A nanobody against an archaeal Fe-S cluster protein

The starting design was a 113-residue nanobody that rested all three CDR loops on a patch of helices and connecting loops in its target, an archaeal Fe-S cluster protein. All structures and outcomes here were predicted by a model, not measured in experiments.

Target sequence: MTNTLYRENIMEHYRNPRNYGKLENPDLEYLGENLSCGDSLRFTLKMKKEKLDEIRFTGEACAISKAAASMLSEKILGIFIEDIMKIRKDDILKMLNIEIGPVRMKCALLPLESIQTAIRGKNDKSA

Starting design: DVQLQASGGGSVQAGGSLRLSCVASQNIAGIAVLGWYRQVPGSQRERVALILFSNTYYAGSVEGRFTISRDNAKNSIYLQMNNLKPEDSAVYYCRATLKRIYWGQGTQVTVSS

Backbone model:
């Protein structure tokens, strides 16, 4: 896929985000914020038998942040919560597959960090 | 819906090798989560190998002996199994997660001492 096609895919996800919205009765909820650029994304998650059953997100964010949220949310549906915690920052950058400078790095990683933080908060409360 | 067709099982003596294959009904290039599981009668399925995005993970009992891989051009997932032991005998299932979990039908591996 060429660099142009990756940028077009990002813009497609920005304009048509998958799993956009808010779950009415979520198991987990987290507001992720990138104070450097003002991005704000809220994630709501529902789990079933230790797997991610449903996820939704809303918010005001740049195209990279929203596209990363859209793409990541699709790819993690149905996987074990334990495996979501294994996803690395490099996996997100490869998923977007465009050149991302230091400022845009936080935008790209906000969804992964927010989802993992929400999950980590569940474990803390359970303990 | 994704259909998965597993093959490559069979009987082999301990120390031998087998290569399992799993062919998907659709393009797997966009699937981030692929795996191999195994089950002996009376037990739950256990995970043997996982592809998660660009990284691979293995159960401790098979690490160093088994290798999971994918070939996106052939829509296929493989499990290379070397230095097989009798305790590796099981039905092996491939799995793909794309919004839902999809399982192959299983392929029997039997390792004799």
């Amino acid at each position: 896929m060429t660099n142009t096609l990756y940028r077009e895919n990002i813009m497609e996800h920005y304009r048509n985000p998958r799993n956009y919205g808010k779950l009415e009765n979520p198991d987990l909820e987290y507001l992720g914020e990138n104070l450097s650029c003002g991005d704000s994304l809220r994630f709501t998650l529902k789990m079933k038998k230790e797997k991610l059953d449903e996820i939704r997100f809303t918010g005001e964010a740049c195209a990279i942040s929203k596209a990363a949220a859209s793409m990541l949310s699709e790819k993690i549906l149905g996987i074990f919560i334990e495996d979501i915690m294994k996803i690395r920052k490099d996996d997100i950058l490869k998923m977007l597959n465009i050149e991302i400078g230091p400022v845009r790095m936080k935008c790209a990683l906000l969804p992964l960090e927010s989802i993992q933080t929400a999950i980590r908060g569940k474990n803390d409360k359970s303990a | 819906d994704v259909q998965l067709q597993a093959s490559g099982g069979g009987s082999v003596q301990a120390g031998g090798s087998l290569r399992l294959s799993c062919v998907a009904s659709q393009n797997i290039a966009g699937i981030a989560v692929l795996g191999w599981y195994r089950q002996v009668p009376g037990s739950q399925r256990e995970r043997v190998a996982l592809i998660l995005f660009s990284n691979t993970y293995y159960a401790g009992s098979v690490e160093g002996r088994f290798t999971i891989s994918r070939d996106n051009a052939k829509n296929s997932i493989y499990l290379q199994m070397n230095n097989l032991k009798p305790e590796d005998s099981a039905v092996y299932y491939c799995r793909a997660t794309l919004k839902r979990i999809y399982w192959g039908q299983g392929t029997q591996v039997t390792v004799s001492s």

Numbering runs sequentially along each chain, not by an antibody scheme. In CDR2, Leu52 lay against target Asp83, Lys86 and Ile87, Phe53 against target Lys75, Ile87 and Asp91, and Ser54 hydrogen-bonded to that aspartate. CDR1 met target Lys75 and Ile79, CDR3 reached target Lys51, Glu74, Gly78 and Ile79, and framework Arg47 formed a salt bridge with target Asp83. Each step mutated the best binder so far, called the parent.

After p.Arg95Trp/p.Ile101Glu, the modelled interface was plausibly more stable. In CDR3, Ile101 had simply leaned on target Lys51, whereas glutamate paired with its charge and touched target Gly78. Binder position 95 only grazed the target before and after. The salt bridge is an attractive explanation, but neither mutation was tested alone. Both were carried forward.

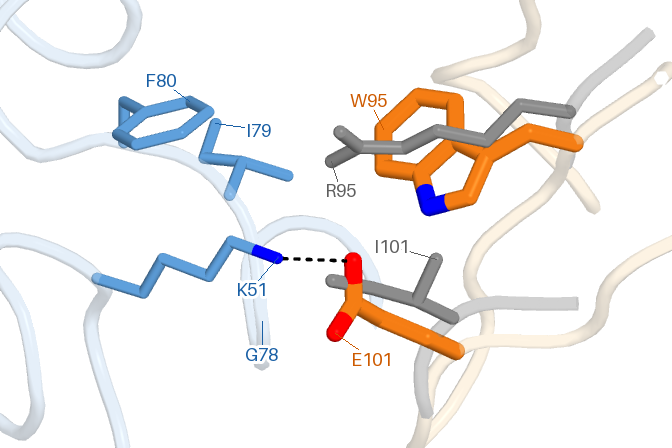
The p.Arg95Trp/p.Ile101Glu sites, with old side chains gray, new ones orange and target Lys51, Gly78, Ile79 and Phe80 blue. Dashes in these pictures mark polar contacts in a single prediction; the text goes by what most predictions agree on, which may be fewer bonds.

The binder bearing p.Leu52Phe/p.Leu98Ile was predicted to engage the target far less tightly than the parent. Binder Leu52 had fitted against target Asp83, Lys86 and Ile87, and CDR3 Leu98 against target Glu74. The variant could not be placed reliably, so crowding by the larger ring is only a guess.

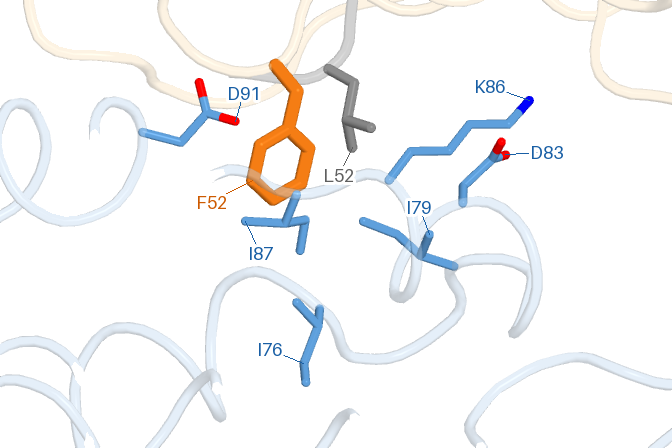
The p.Leu52Phe site with target Asp83, Lys86 and Ile87.

Carrying p.Asn55His, the binder was expected to bind about like the parent. In CDR2, Asn55 had hydrogen-bonded to target Arg88. Histidine kept that bond, lay against the arginine and also bonded to target Asp91. The added contacts brought no clear benefit, and the parent stayed.

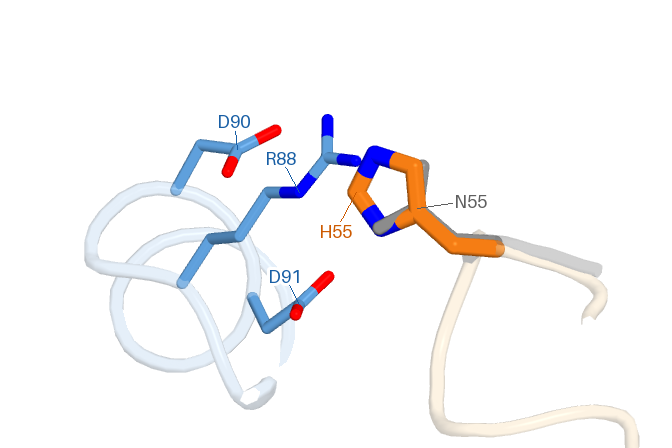
The p.Asn55His site with target Arg88, Asp90 and Asp91.

For p.Val33Trp/p.Asn55Ser, computed binding was much lower. In CDR1, tryptophan kept valine's contact with target Ile79 and reached target Ile87 and the Lys75 backbone, while binder position 55 switched its hydrogen bond from target Arg88 to Asp91. Binder Phe53 lost target Ile87 and binder Gly30 lost its bond to target Lys75, suggesting that the bulky ring displaced its neighbours.

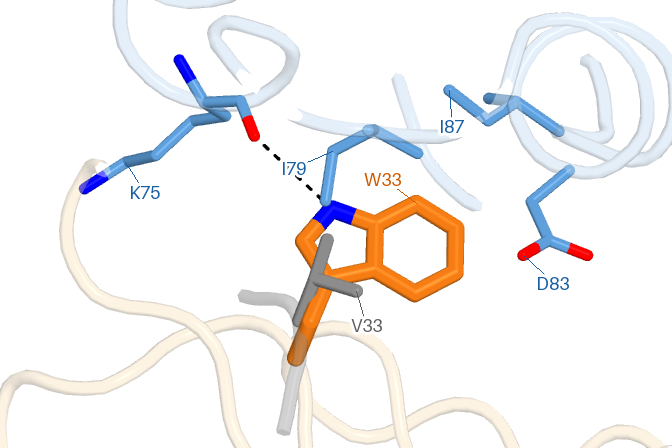
The p.Val33Trp site with target Lys75, Ile79 and Ile87.

In brief, the prediction for p.Gly30His/p.Leu52Glu was far worse. Binder Gly30 had bonded through its backbone to target Lys75, and binder Leu52 had covered target Ile87. No dependable pose emerged. A glutamate beside target Asp83 could be repelled, although replacing glycine may also have strained CDR1.

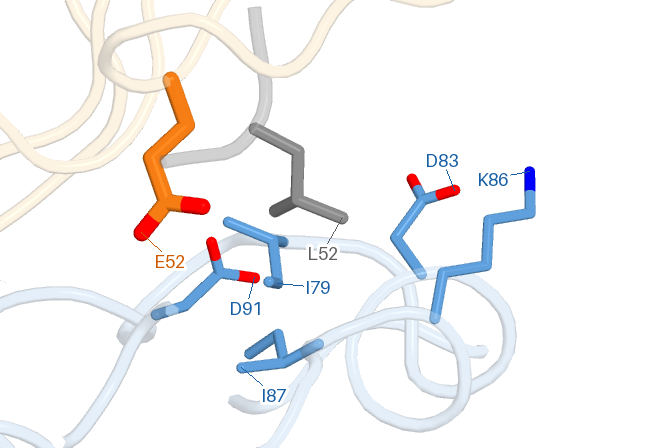
The p.Leu52Glu site, laid onto the parent's pose, with target Asp83, Lys86 and Ile87.

The pair p.Leu50Lys/p.Leu98Tyr appeared to impair predicted binding. In CDR2, Lys50 turned a glancing contact with target Asp83 into a salt bridge, but approached the like charge of target Lys86. Binder Tyr98 largely lost leucine's contact with target Glu74, and CDR3 lost hydrogen bonds to the target backbone. These costs may have outweighed the new bridge.

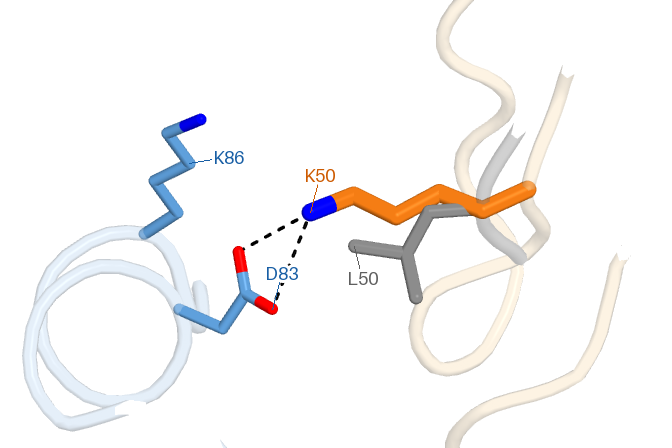
The p.Leu50Lys site with target Asp83 and Lys86.

After p.Lys99Gly, the computed interface was plausibly more stable. This CDR3 residue gave up its packing and salt bridge with target Glu74 but kept their backbone hydrogen bond. Elsewhere, binder Arg47 gained a salt bridge with target Glu82, and binder Leu50 settled against target Asp83. Glycine's flexibility may have let the binder seat better. The mutation was kept.

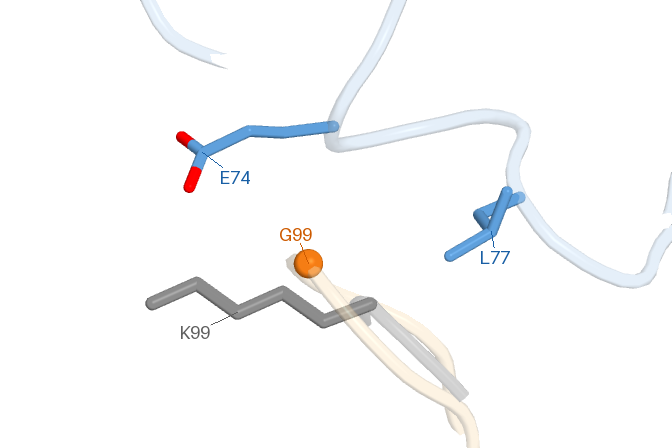
The p.Lys99Gly site with target Glu74 and Leu77.

With p.Phe53Leu, the binder was modelled as engaging much less tightly than the parent. Leucine still touched target Lys75, Ile87 and Asp91, but backbone bonds from binder Gly30 to target Lys75 and binder Gly99 to target Glu74 disappeared. The broad aromatic ring probably supported the wider interface in a way leucine could not.

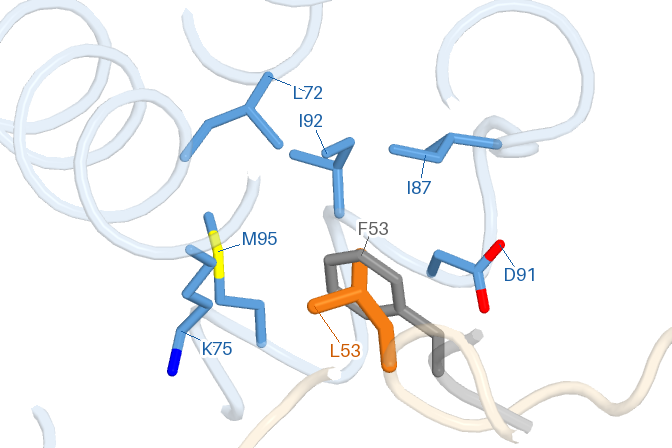
The p.Phe53Leu site with target Lys75, Ile87 and Asp91.

Carrying p.Leu50Pro, the binder was predicted to bind far worse than the parent. Its position 50 lost target Asp83, and its Leu52 lost target Ile87. Proline restricts the backbone and lacks an amide hydrogen, so it may have distorted the start of CDR2.

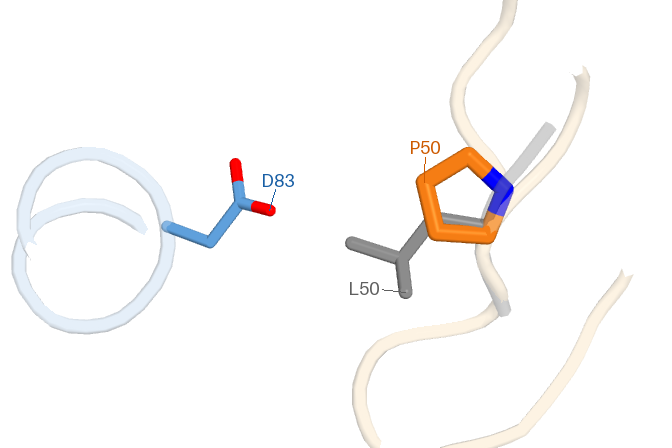
The p.Leu50Pro site with target Asp83.

For p.Gly30Gln/p.Phe53Lys, expected binding was sharply lower. Both original residues had contacted target Lys75, and the variant had no trustworthy placement. Lysine would put a positive charge near that target residue while removing the ring from target Ile87, though the glycine replacement could share the blame.

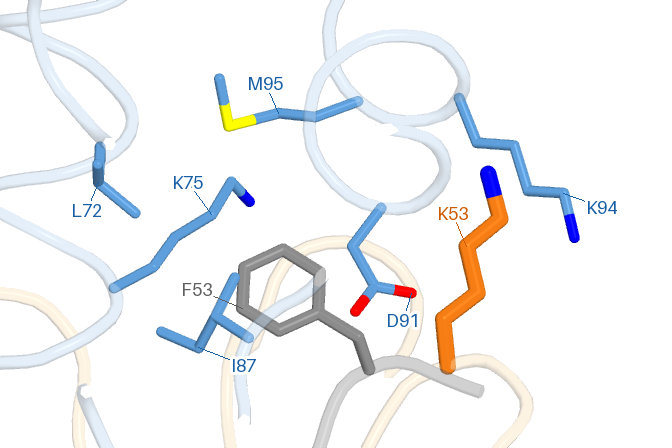
The p.Phe53Lys site, laid onto the parent's pose, with target Lys75, Ile87 and Asp91.

The computed verdict on p.Leu52Glu/p.Arg100Met was much worse. CDR3 Arg100 had only brushed target Leu77, whereas binder Leu52 had been nestled against target Asp83, Lys86 and Ile87. The new pose was uncertain, but burying a charge in leucine's place seems the likelier problem.

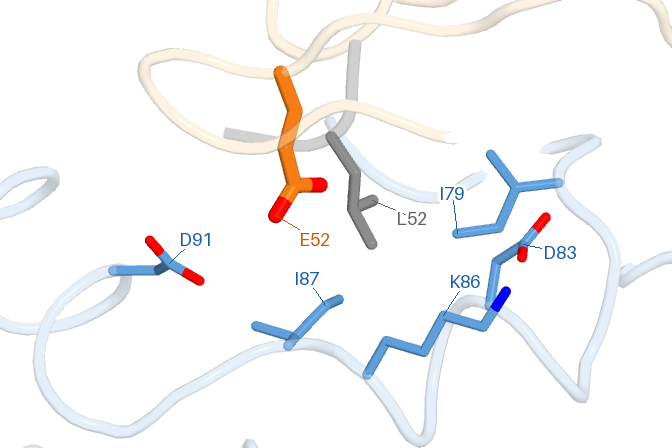
The p.Leu52Glu site, overlaid on the parent's pose, with target Asp83, Ile87 and Asp91.

The pair p.Asn55Arg/p.Glu101Gly appeared to impair modelled binding severely. Where binder Asn55 had lightly touched target Arg88, arginine formed salt bridges with target Asp90 and Asp91 but pressed against that positive Arg88. Binder Gly101 lost glutamate's contact with target Gly78. Repulsion, a looser CDR3 or both could account for the result.

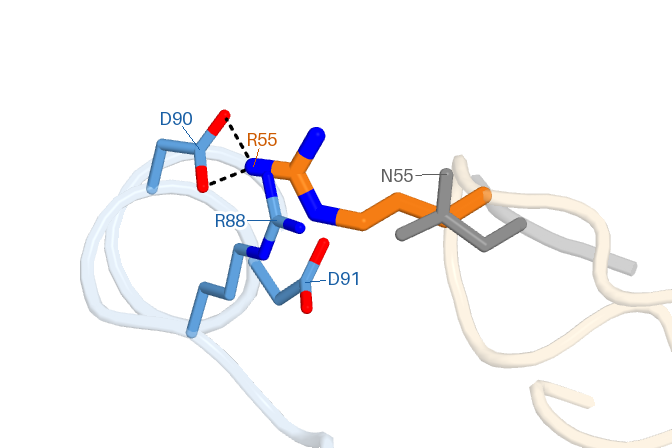
The p.Asn55Arg site with target Arg88, Asp90 and Asp91.

After p.Asn55His/p.Trp95Leu, the predicted interface was plausibly more stable. Binder His55 replaced a faint contact with packing against target Arg88 and hydrogen bonds to target Arg88, Asp90 and Asp91. Binder Leu95 gave up tryptophan's contact with target Ile79, while binder Phe53 gained target Leu72 and Ile76. Histidine can donate and accept hydrogen bonds, which may suit this mixed-charge patch. Yet it had been neutral alone in an earlier parent, so the gain may have depended on binder Leu95 or Gly99. Both new mutations were kept.

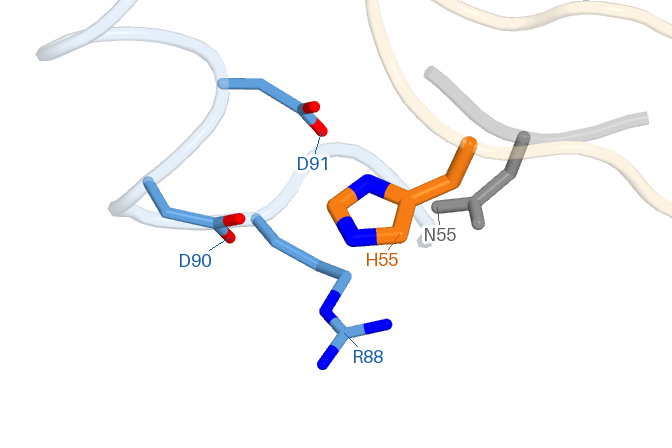
The p.Asn55His site beside target Arg88, Asp90 and Asp91.

The binder bearing p.Leu52Pro was expected to hold the target far less tightly than the parent. Leucine had rested on target Lys86 and Ile87, and the variant's placement was unresolved. Proline may have both removed that packing and bent CDR2.

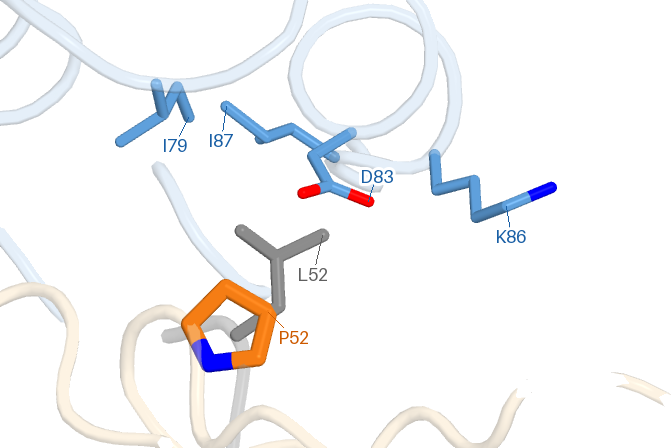
The p.Leu52Pro site with target Asp83, Lys86 and Ile87.

Carrying p.Val33Ile/p.Leu52Ile, the binder was computed to bind worse than the parent. Binder position 33 still met target Ile79, but position 52 traded target Ile87 for Asp83, and binder Phe53 shifted from target Leu72 and Ile76 toward Met95. Even these conservative changes in shape seemed to disturb the hydrophobic fit.

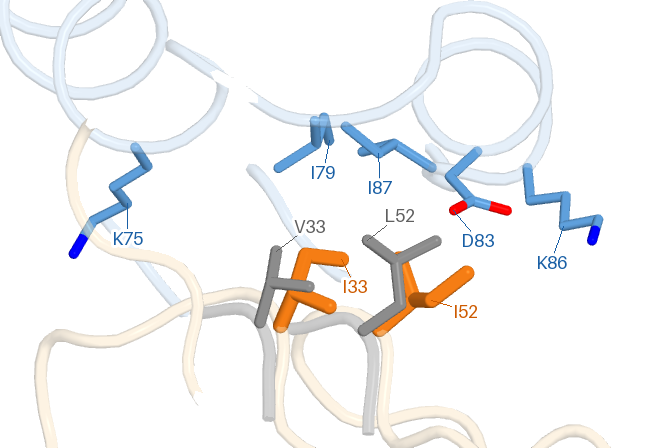
The p.Val33Ile/p.Leu52Ile sites with target Ile79, Asp83, Lys86 and Ile87.

For p.Phe53Asn/p.Ser54Tyr, predicted binding was far lower. Binder Asn53 hydrogen-bonded to target Lys75 but lost the ring's contacts with target Leu72, Ile76 and Ile87. Binder Tyr54 still touched target Lys94 but lacked serine's bonds to target Asp91. The new polar contact apparently could not repay those losses.

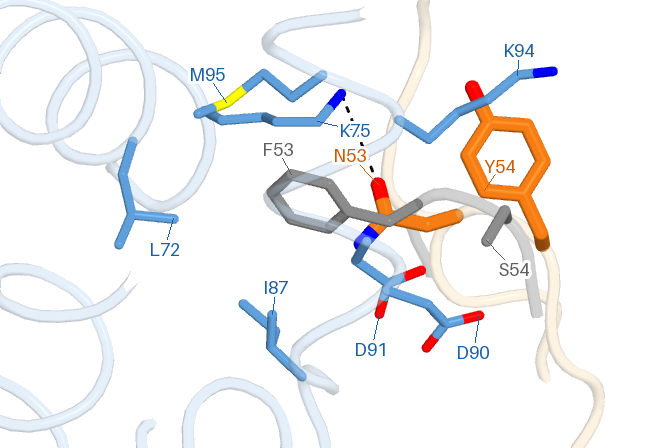
The p.Phe53Asn/p.Ser54Tyr sites with target Lys75, Ile87, Asp91 and Lys94.

Summed up, the prediction for p.Leu52Phe/p.Phe53Ala was far worse. The binder adopted a different pose, in which its Phe52 left target Lys86 and took over target Leu72 and Lys75, while its Ala53 retained only target Ile87 and Asp91. A ring on the neighbouring residue seemed a poor substitute for the original.

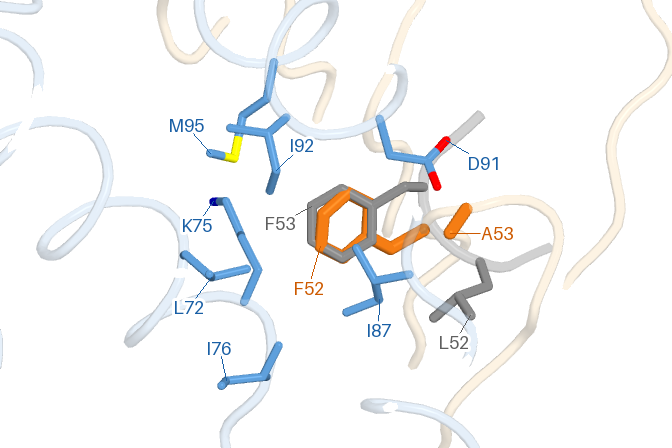
The p.Leu52Phe/p.Phe53Ala sites with target Leu72, Lys75, Ile87 and Asp91.

The mutation p.Leu52His appeared to impair computed binding greatly. No reliable pose showed what replaced leucine's contacts with target Lys86 and Ile87. A flat, polar ring probably matched their hydrocarbon surfaces poorly.

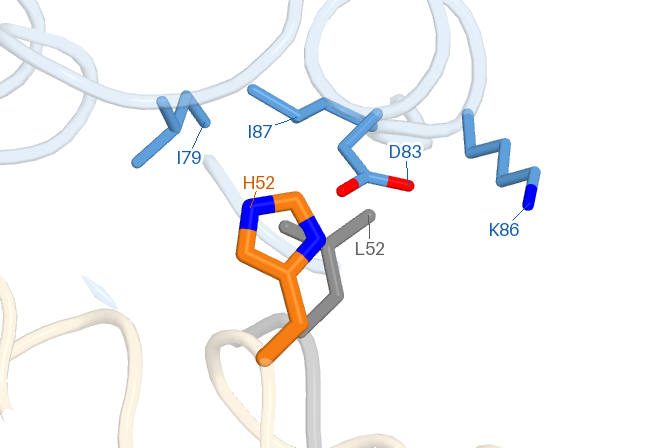
The p.Leu52His site with target Ile79, Lys86 and Ile87.

After p.Leu52Asn, the modelled interface was plausibly far less stable. The variant could not be positioned with confidence. Asparagine is near leucine in size but polar, suggesting that the contact with target Lys86 and Ile87 needed a nonpolar side chain.

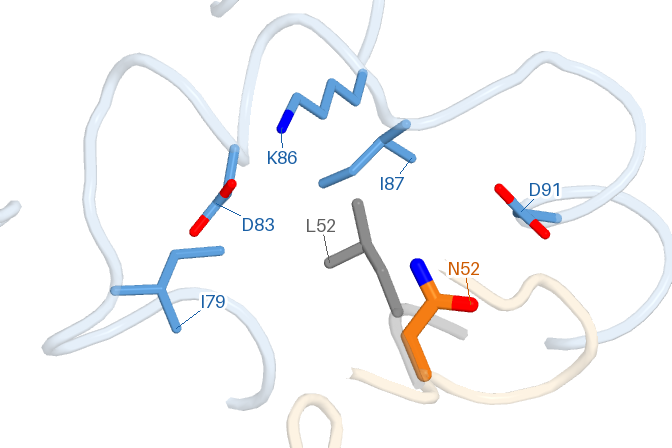
The p.Leu52Asn site, laid onto the parent's pose, with target Ile79, Lys86 and Ile87.

The best design overall carried p.Asn55His/p.Arg95Leu/p.Lys99Gly/p.Ile101Glu. It was predicted to bind far better than the start, with a confidently modelled interface.

Final design: DVQLQASGGGSVQAGGSLRLSCVASQNIAGIAVLGWYRQVPGSQRERVALILFSHTYYAGSVEGRFTISRDNAKNSIYLQMNNLKPEDSAVYYCLATLGREYWGQGTQVTVSS

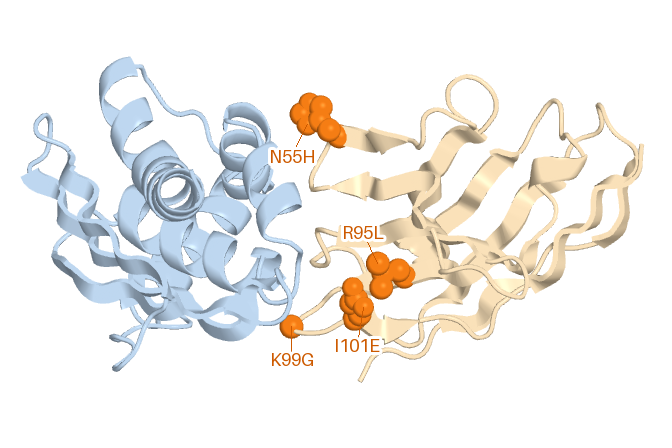
The final complex, with the target pale blue, the binder pale orange and side chains that differ from the start as orange spheres.

Against this target, the predictions favored a closely fitted hydrophobic centre in CDR2: Leu52 on target Lys86 and Ile87, and aromatic Phe53 among target Leu72, Lys75, Ile76 and Ile87. Beside it they favored hydrogen-bonding side chains, binder Ser54 and His55, facing target Arg88, Asp90 and Asp91. Small CDR1 residues, Gly30 and Val33, stayed on target Lys75 and Ile79, and framework Arg47 kept its bridge to target Asp83. In CDR3 they favored flexible Gly99, which finally bonded to the backbone of target Leu77, and acidic Glu101 opposite target Lys51, although that glutamate was never tested alone.

The predictions argued against polar or reshaped side chains at binder positions 52 and 53, proline at 50 or 52 and, less certainly, added bulk in CDR1. Designs that gained a salt bridge while placing a positive charge beside target Lys86 or Arg88 also fared worse.